Replacements in a nanobody modelled against ribosomal protein uS10

A threonine on one of the target's helices stood out as a polar residue among the leucines, isoleucines and valine of the binding site. The target was bacterial uS10, a protein of the small ribosomal subunit, and the binder was a nanobody (VHH). All structures and outcomes described here were computed, and none was checked by experiment.

Target sequence: MATKVPKKTKTSSKAKAAEEATAKLRIRVMAYESKILDLSVKQIIDTALRYDAKIQGPIPLPTEIKKYTVNRAAFVYKNAREQFEMRIHKRLIDILNPSAKVIEALTNMSLPSGVNIDVKMI

Starting binder: QVQLVEYGGGSVQAGGYLRLSCVASGSTSSIVLMGWYRQAPGKERELVASIFFEKYPKYADSVKGRFTISRDNAKNTVYLQMNSLKPEDTAVYYCAAKLGLFPNLRYWGQGTQVTVSS

The two are predicted to dock like this:
């Protein structure tokens, strides 16, 4: 009979007490065109890295698809219908403990039109 | 869909102080930056102070050390404490709020007059 030596694990309550004042700037970038989205994401990341920011991402988020059906008397066949599809591409970028210089750079950025940005501080 | 209402303007002697406040209503959870601009007669509107969320204030050089901006997100309110006022601080002060990082998405208050007499 082989007896296994019990392994005692002592790491129960290692408090993250030294991890105070942790701030995370969460940036969601959305666009209908993936090319302008990726350019905008690159601009954001390059700007943040210029000031030595720590970055997580970019993480691709699920593409939102909106479908529209148009019933219009202008169609040659009265029962004819058209469907249109719009895709909203999304990326997530987290900037860890951003410095004041990073914040100033980001708020002064110029981005292409057609890009929507949602920002939260966690 | 954000409305901004300024309070606390008025007249004061040089060397005095005033405290402005601006209350935001509507879709306030998206507000990233709040601040104060001022416009004297015949001059362009200029930034006085801004604050990113509750943490990162920025000041114009002409007011640094005299003015203090703060923000209370629970009350959707930004404050401007103006100390050691000078006649050149006389202007209409406008509250501004920015939604997200996009530079063109900014809302303005109606403005409040601040007059500093010698």
């Amino acid at each position: 009979m082989a007896t296994k030596v019990p392994k005692k694990t002592k790491t129960s309550s290692k408090a993250k007490a030294a991890e105070e004042a942790t701030a995370k700037l969460r940036i969601r970038v959305m666009a209908y065109e993936s090319k302008i989205l990726d350019l905008s994401v690159k601009q954001i990341i390059d700007t943040a890295l210029r000031y030595d920011a720590k970055i997580q991402g970019p993480i691709p988020l699920p593409t939102e698809i909106k479908k529209y059906t148009v019933n219009r008397a202008a169609f040659v066949y009265k029962n004819a219908r058209e469907q249109f599809e719009m895709r909203i591409h999304k990326r997530l970028i987290d900037i860890l403990n951003p410095s004041a210089k990073v914040i100033e750079a980001l708020t002064n950025m110029s981005l292409p039109s057609g890009v929507n940005i949602d920002v939260k501080m966690i | 869909q954000v409305q901004l209402v300024e309070y606390g303007g008025g007249s004061v002697q040089a060397g005095g102080y005033l405290r402005l406040s601006c209350v935001a209503s509507g879709s306030t959870s998206s507000i990233v930056l709040m601040g104060w601009y001022r416009q004297a007669p015949g001059k362009e509107r200029e930034l006085v102070a801004s604050i990113f969320f509750e943490k990162y204030p920025k000041y114009a050089d002409s007011v640094k050390g005299r003015f203090t901006i703060s923000r209370d997100n629970a009350k959707n309110t930004v404050y401007l404490q103006m100390n050691s006022l000078k006649p050149e601080d006389t202007a209409v002060y406008y509250c501004a709020a920015k939604l997200g990082l996009f530079p063109n998405l900014r809302y303005w208050g109606q403005g409040t007059q601040v007059t500093v007499s010698s």

Residues were numbered sequentially along each chain, without an antibody numbering scheme. In the starting model, the binder's CDR2 placed F52 against that threonine, target T107, and against target L25, I103 and M121. Binder F53 lay along the target strand at V119, K120 and M121. Binder Y56 rested on target A100 and I103 and hydrogen-bonded to the backbone of target P98, while binder K58 formed a salt bridge with target E104. From CDR3, K98 hydrogen-bonded to the backbone of target T107, and L101 contacted target L106, T107 and V119. Each mutant was made from, and compared with, the best design so far, termed the baseline.

The mutant carrying F52L/F53L showed a loss of predicted affinity relative to the baseline, which was kept. Both CDR2 phenylalanines had covered largely hydrophobic target surface, and the leucine version could not be placed reliably. Smaller side chains may have filled that surface less well, but the two effects could not be separated.

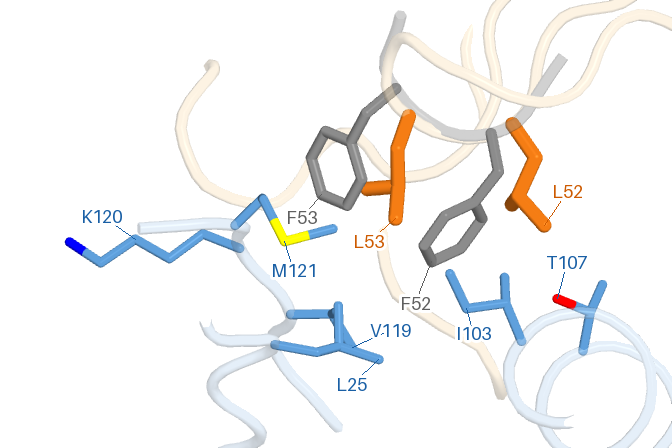
Binder F52L/F53L beside target L25, I103, T107, V119, K120 and M121, with old side chains in gray, new ones in orange and target residues in blue. Throughout, dashed lines are the polar contacts of just the one model drawn; the discussion ignores those that don't recur across predictions.

The complex formed with F52Y/F53L was predicted to be looser than the baseline complex, and the mutant was dropped. Its position on the target was again uncertain. Tyrosine preserved the ring at binder position 52 but added a hydroxyl, possibly unwelcome near target L25 and I103. The shared F53L replacement remained an alternative explanation.

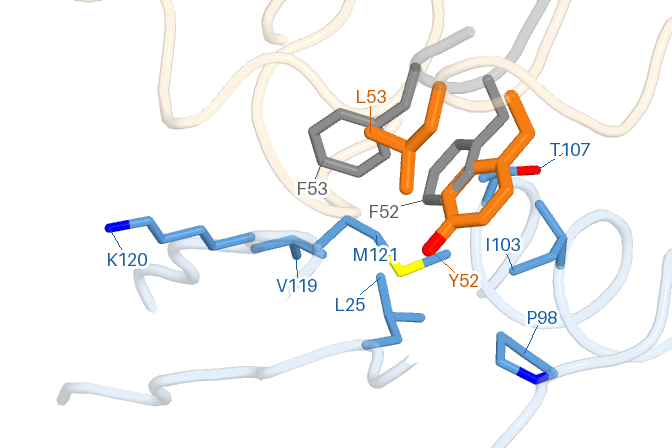
Binder F52Y/F53L with target L25, I103, T107 and V119 to M121.

K55Y/F102G gave a better binder in the prediction and became the baseline. In CDR2, K55 had only grazed target A23, whereas Y55 lay against target M121, which binder F52 no longer contacted. In CDR3, F102 had made marginal contact with target V115, whereas G102 formed backbone-to-backbone hydrogen bonds with target L106 and T107. Removing the side chain plausibly let the loop approach the helix, although the new tyrosine could also have contributed.

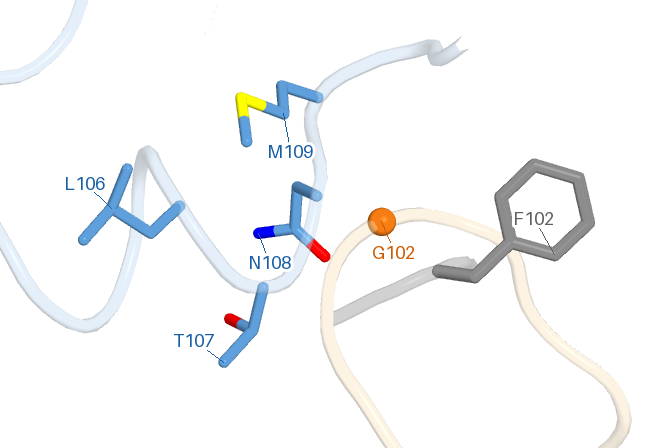
Binder F102G near target L106 to M109, with the old binder laid onto the new pose.

With S30N/F53L/L101F, the binder was predicted to hold the target more firmly, and the changes were retained. The pose shifted. In CDR3, L101 had by now been contacting target I27, L106, I117 and V119, and F101 kept these while adding target T107 and L111. Binder L53 kept only target K120 of its strand contacts, and N30 in CDR1 brushed target I117 and D118. Better filling of a hydrophobic pocket by F101 was a plausible cause, though it was not isolated. F53L was evidently tolerable in this combination.

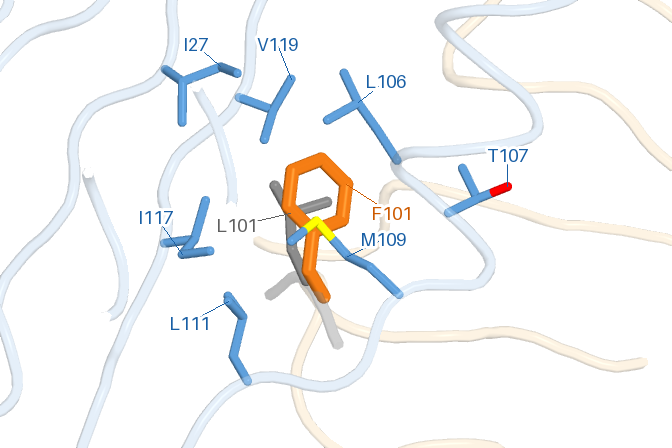
Binder L101F among target I27, L106, T107, M109, L111, I117 and V119.

The mutant carrying F52L/F101L showed a large loss of predicted affinity and was discarded. Binder F52 had covered target L25, I103 and T107, and F101 had occupied the neighbouring pocket. With leucine at both positions, no reliable complex emerged. Leucine is just as nonpolar in character, so the loss suggested that the size or flat shape of at least one ring mattered.

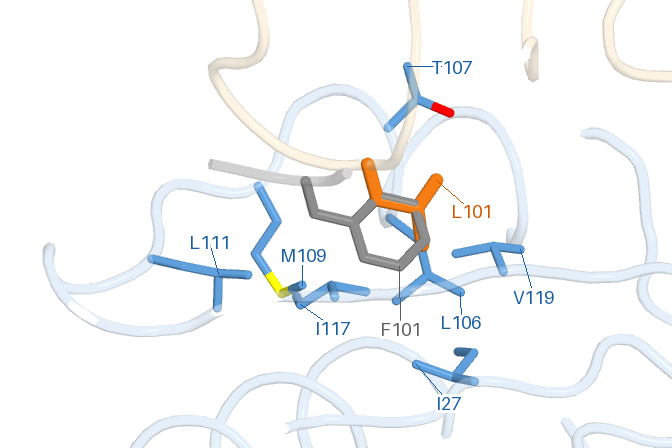
Binder F101L in the pocket formed by target I27, L106, L111, I117 and V119.

The complex formed with L105Y was predicted to be tighter, making this mutant the baseline. Neither side chain at this CDR3 position made lasting contact with the target. The pose shifted, however: binder K98 gained a hydrogen bond to target N108, F101 reached target M109, and G102 gained a backbone hydrogen bond with target T107. The tyrosine therefore seemed to act indirectly, perhaps by altering how the loop sat.

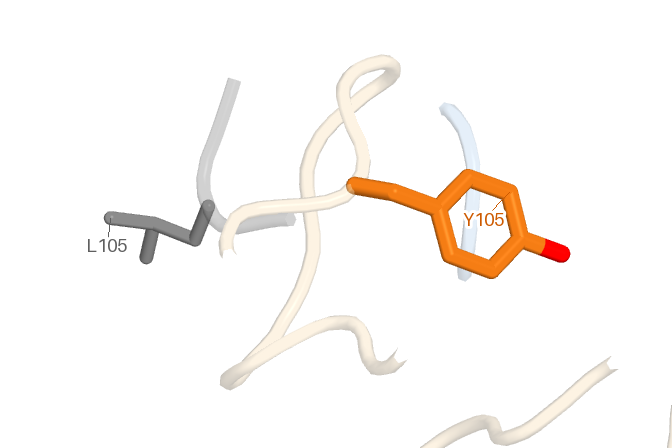
Binder L105Y, with the old binder laid onto the new pose and no target residue close enough to be drawn.

V32S/L99E improved predicted binding and was carried forward. In CDR1, V32 had rested on target V119, which the smaller S32 only skimmed. Binder position 99 in CDR3 stayed clear of the target as either leucine or glutamate. Elsewhere, binder F101 gained contact with target I44. The ring may have settled further into its pocket, but contacts at the replaced positions did not explain the gain.

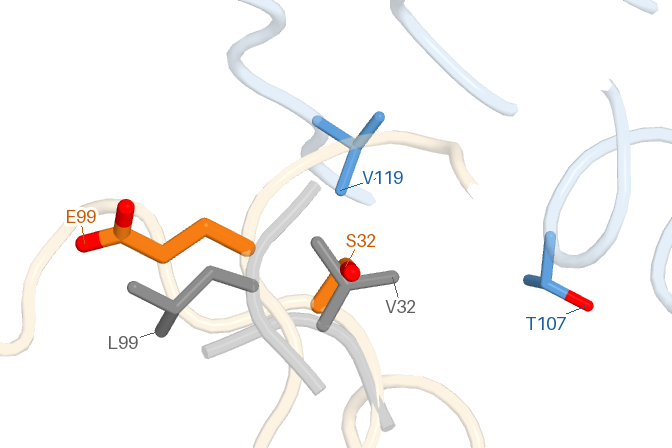
Binder V32S/L99E with target T107 and V119.

With K98D, the binder was predicted to hold the target far less firmly, so the lysine stayed. Binder K98 had hydrogen-bonded to the backbone of target T107 and to target N108. Aspartate, shorter and unable to donate a hydrogen bond to a backbone carbonyl, made no persistent contact. Binder L53 also lost target V119 and K120, and Y56 lost its packing against target P98. A new hydrogen bond from binder K58 to target N108 did not compensate, suggesting that K98 helped position the wider interface.

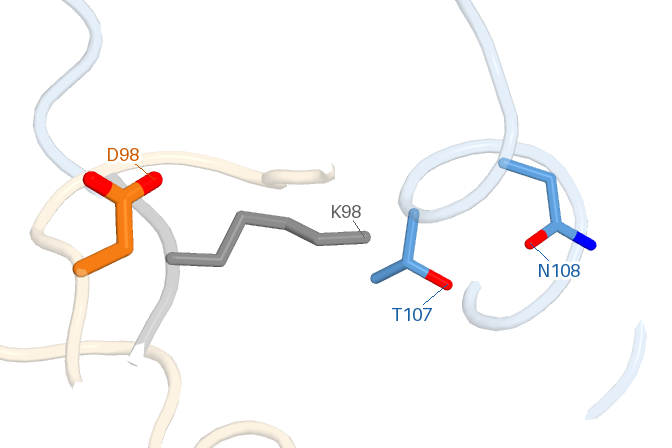
Binder K98D opposite target T107 and N108.

The mutant carrying N30S showed essentially no change in predicted affinity, and the baseline stood. Binder N30 had lightly touched target N116, I117 and D118, while serine brushed only D118. This peripheral CDR1 contact appeared to contribute little.

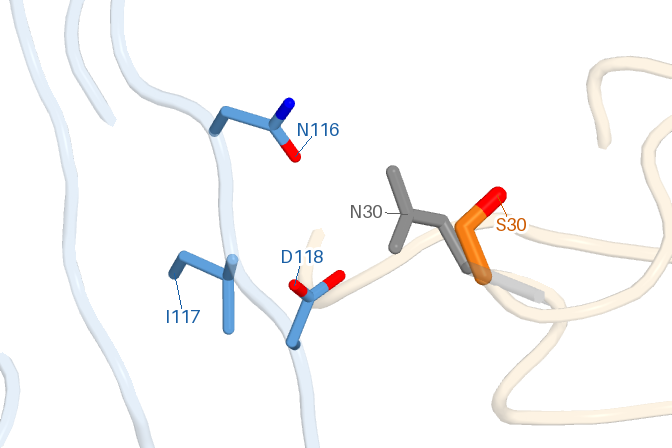
Binder N30S beside target N116, I117 and D118.

The complex formed with F52L alone was predicted to be far looser, and the replacement was rejected. Binder F52 had bridged target I103 and T107 on the helix and L25 and V119 on the strands. With leucine, the binder had no well-defined placement. This isolated the effect of position 52 and suggested that a smaller, branched side chain could not span the same surface.

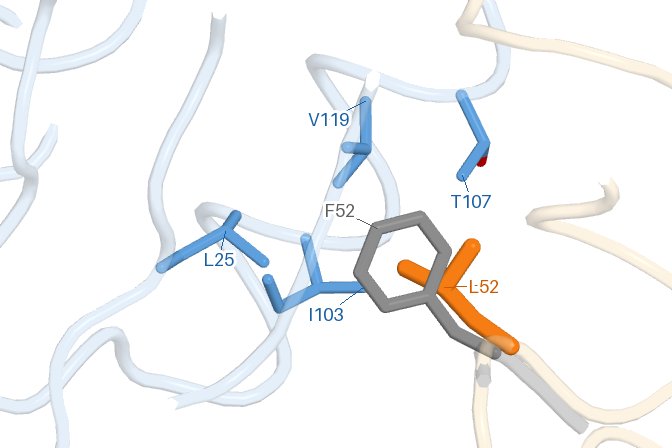
Binder F52L facing target L25, I103, T107 and V119.

K98D/F101I gave a much worse binder in the prediction and was not kept. The replacements removed the lysine that bonded to target T107 and N108 and the ring that contacted target I27, I44, L106, M109, I117 and V119. No dependable pose was obtained. Because K98D had been severely damaging by itself, the cost of isoleucine remained unknown.

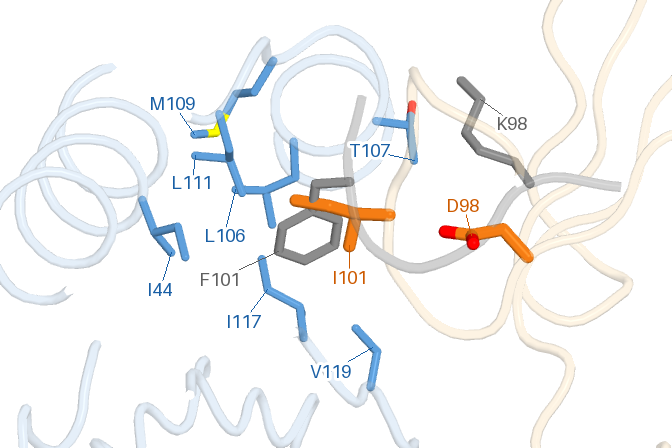
Binder K98D/F101I with target I44, L106, T107, M109, L111, I117 and V119.

With Y56D/G100R, the binder was expected to hold the target much more weakly, and the baseline was unchanged. Binder Y56 had hydrogen-bonded to the backbone of target P98 and lain against target P98, A100, I103 and M121. Binder G100 in CDR3 had just reached target I117. The mutant could not be positioned with confidence. Aspartate offered a charge in place of a broad ring, and arginine may have crowded the loop, so either could have been responsible.

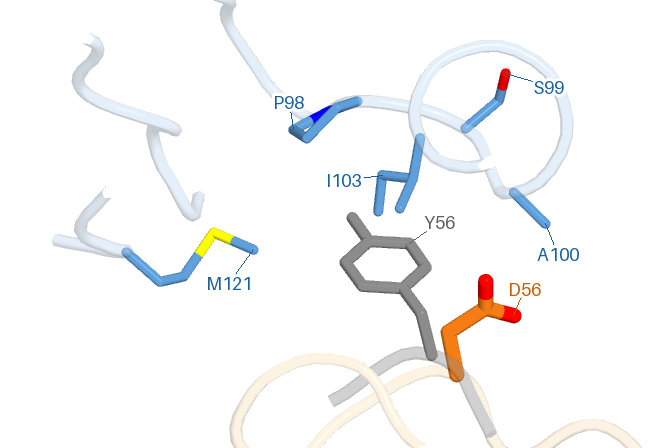
Binder Y56D near target P98, S99, A100, I103 and M121.

The mutant carrying F52M/L53Y showed a large drop in predicted affinity and was set aside. Binder F52 had spanned helix and strands, and L53 had lain along target V119, K120 and M121, but the mutant's contacts could not be resolved. Flexible methionine may have been a poor substitute for the rigid ring, consistent with F52L, although tyrosine at position 53 was not tested alone.

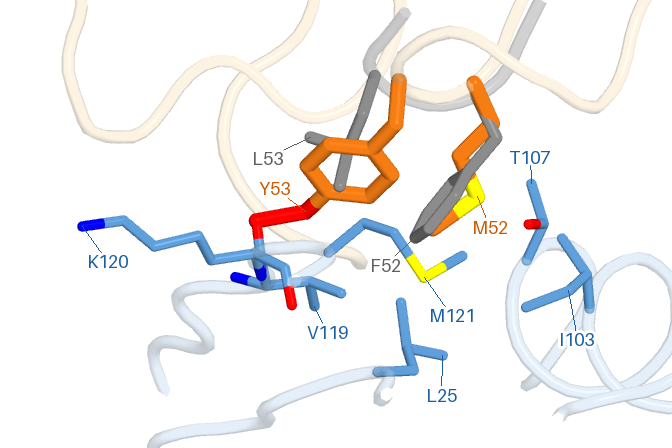
Binder F52M/L53Y with target L25, I103, T107 and V119 to M121.

The complex formed with S32V/G102I was predicted to be looser, and neither replacement was adopted. Binder V32 regained close contact with target V119. However, G102 had formed backbone hydrogen bonds with target T107 and M109, and I102 only grazed those residues. Binder K98 also lost its bond to target N108, and L53 lost target V119. The branched isoleucine probably held the loop off the target, though the valine could have shared in the loss.

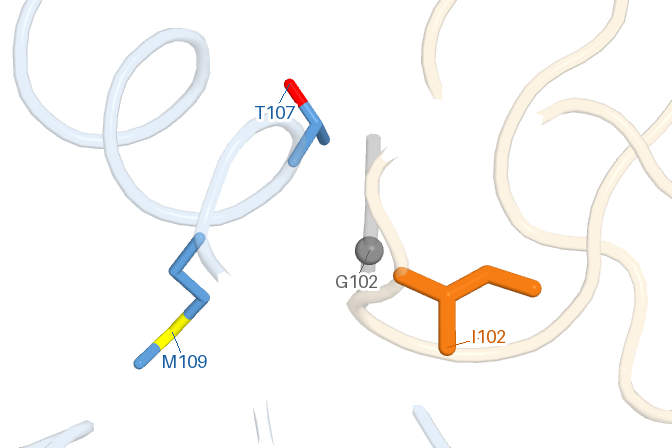
Binder G102I beside target T107 and M109.

N30S/E99L left predicted binding about the same, so the baseline was retained. Binder S30 hydrogen-bonded to target D118 in this model, without evident benefit, and position 99 again had no stable target contact. Since N30S alone had been neutral, the glutamate appeared dispensable, which hinted that the earlier gain from V32S/L99E owed more to the serine.

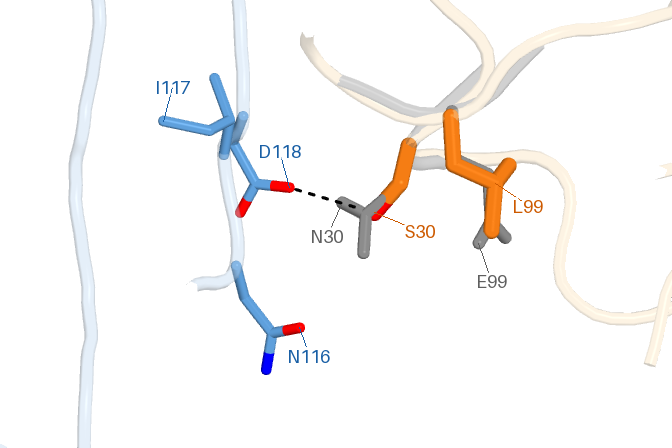
Binder N30S/E99L with target N116, I117 and D118.

With L33V/R106D, the binder was predicted to hold the target more firmly, and this mutant became the baseline. In CDR1, L33 had made no consistent target contact, whereas the shorter V33 rested against target T107. Binder position 106 in CDR3 remained out of contact as either arginine or aspartate. A closer fit around the threonine was one explanation, but an indirect effect of the charge reversal could not be excluded.

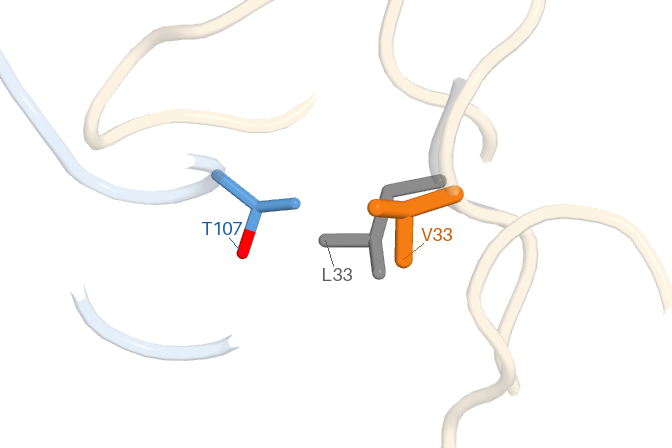
Binder L33V next to target T107.

The mutant carrying F101Y/G102D showed a severe loss of predicted affinity and was discarded. Binder F101 had been enclosed by largely nonpolar target residues, and G102 had bonded to the backbone of target T107 and M109. The model gave no trustworthy pose. Burying a hydroxyl in the pocket or forcing a carboxylate against the target backbone could each have been costly.

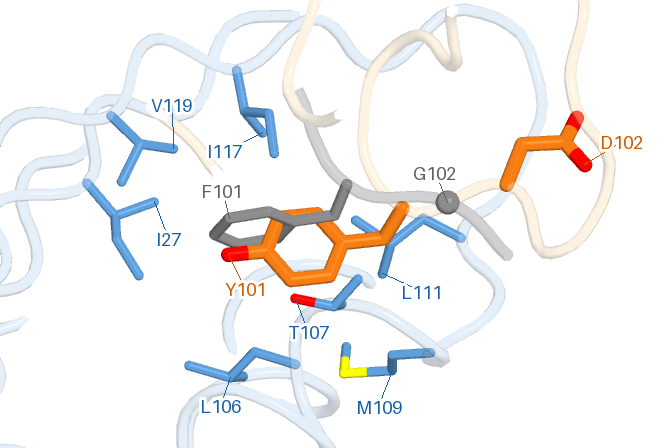
Binder F101Y/G102D with target I27, L106, T107, M109, L111, I117 and V119.

The complex formed with Y56W/G102Y was predicted to be far looser, and the baseline remained. Binder W56 kept contact with target P98, A100 and I103 and added M121, but lost the hydrogen bond to the P98 backbone. Binder Y102 exchanged the backbone bonds with target T107 and M109 for contact with target L111 and a hydrogen bond to the backbone of target V115. Binder K98 lost its bond to target N108, and F101 lost target M109 and L111. The larger side chains apparently gained contacts at the expense of more useful ones, though their separate effects were unresolved.

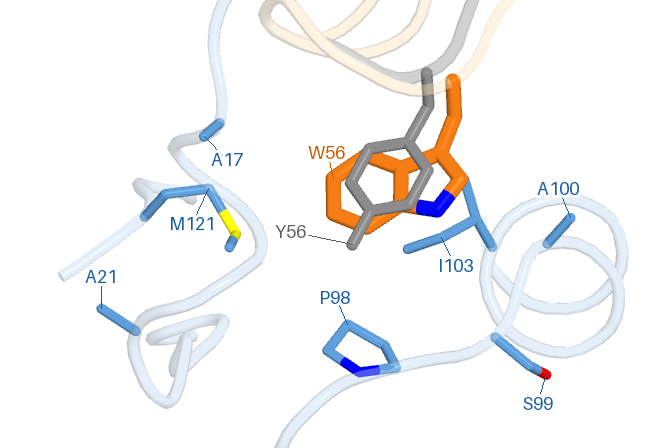
Binder Y56W near target P98, S99, A100, I103 and M121.

N30H produced no appreciable change in predicted binding and was not adopted. Binder N30 had skimmed target I117 and D118, and histidine formed a hydrogen bond to D118. As with serine, that bond brought no clear advantage, perhaps because water competes well at the edge of an interface.

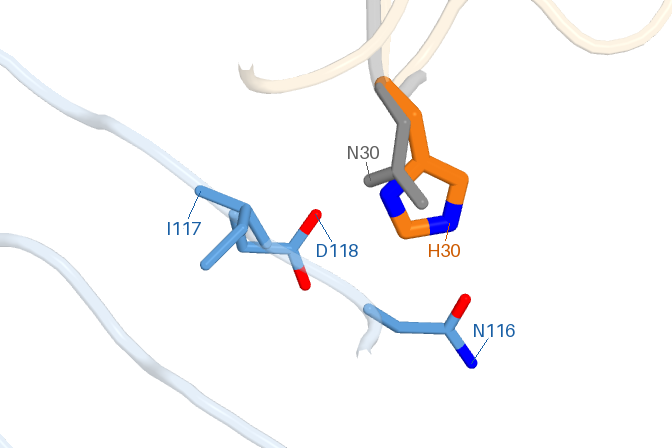
Binder N30H beside target N116, I117 and D118.

The best design overall was the baseline established by L33V/R106D. It differed from the start by S30N/V32S/L33V/F53L/K55Y/L99E/L101F/F102G/L105Y/R106D, had a confidently modelled interface and was predicted to bind far better.

Final binder: QVQLVEYGGGSVQAGGYLRLSCVASGSTSNISVMGWYRQAPGKERELVASIFLEYYPKYADSVKGRFTISRDNAKNTVYLQMNSLKPEDTAVYYCAAKEGFGPNYDYWGQGTQVTVSS

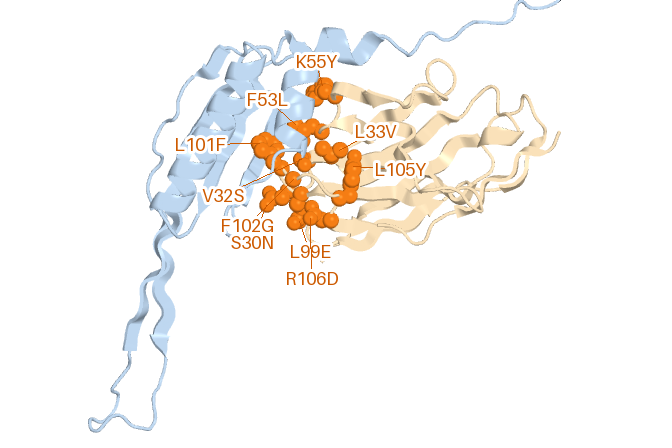
The final complex, with the target in pale blue, the binder in pale orange and side chains that differ from the start as orange spheres.

Overall, the predictions favored a binder with phenylalanine on either side of target T107. Binder F52 covered target L25, I103, T107 and V119, while F101 filled the pocket lined by target I27, I44, L106, M109, L111, I117 and V119. Polar recognition came from binder K98, a long hydrogen-bond donor reaching the target T107 backbone and N108, and from G102, whose lack of a side chain seemed to permit backbone pairing with target T107 and M109. Single replacements directly supported F52 and K98, whereas the evidence for F101 and G102 came from combined changes.

Around this core, the favored design placed binder Y56 at target P98, A100 and I103, K58 opposite target E104, L53 and Y55 along the target strand at M121, and a compact V33 against target T107. Binder Y105 helped without a direct contact, and positions 30 and 99 tolerated the alternatives tried. The predictions argued most clearly against leucine at binder position 52 and aspartate at 98. With less certainty, they argued against other substitutes for either phenylalanine, replacing Y56, or adding a side chain at 102.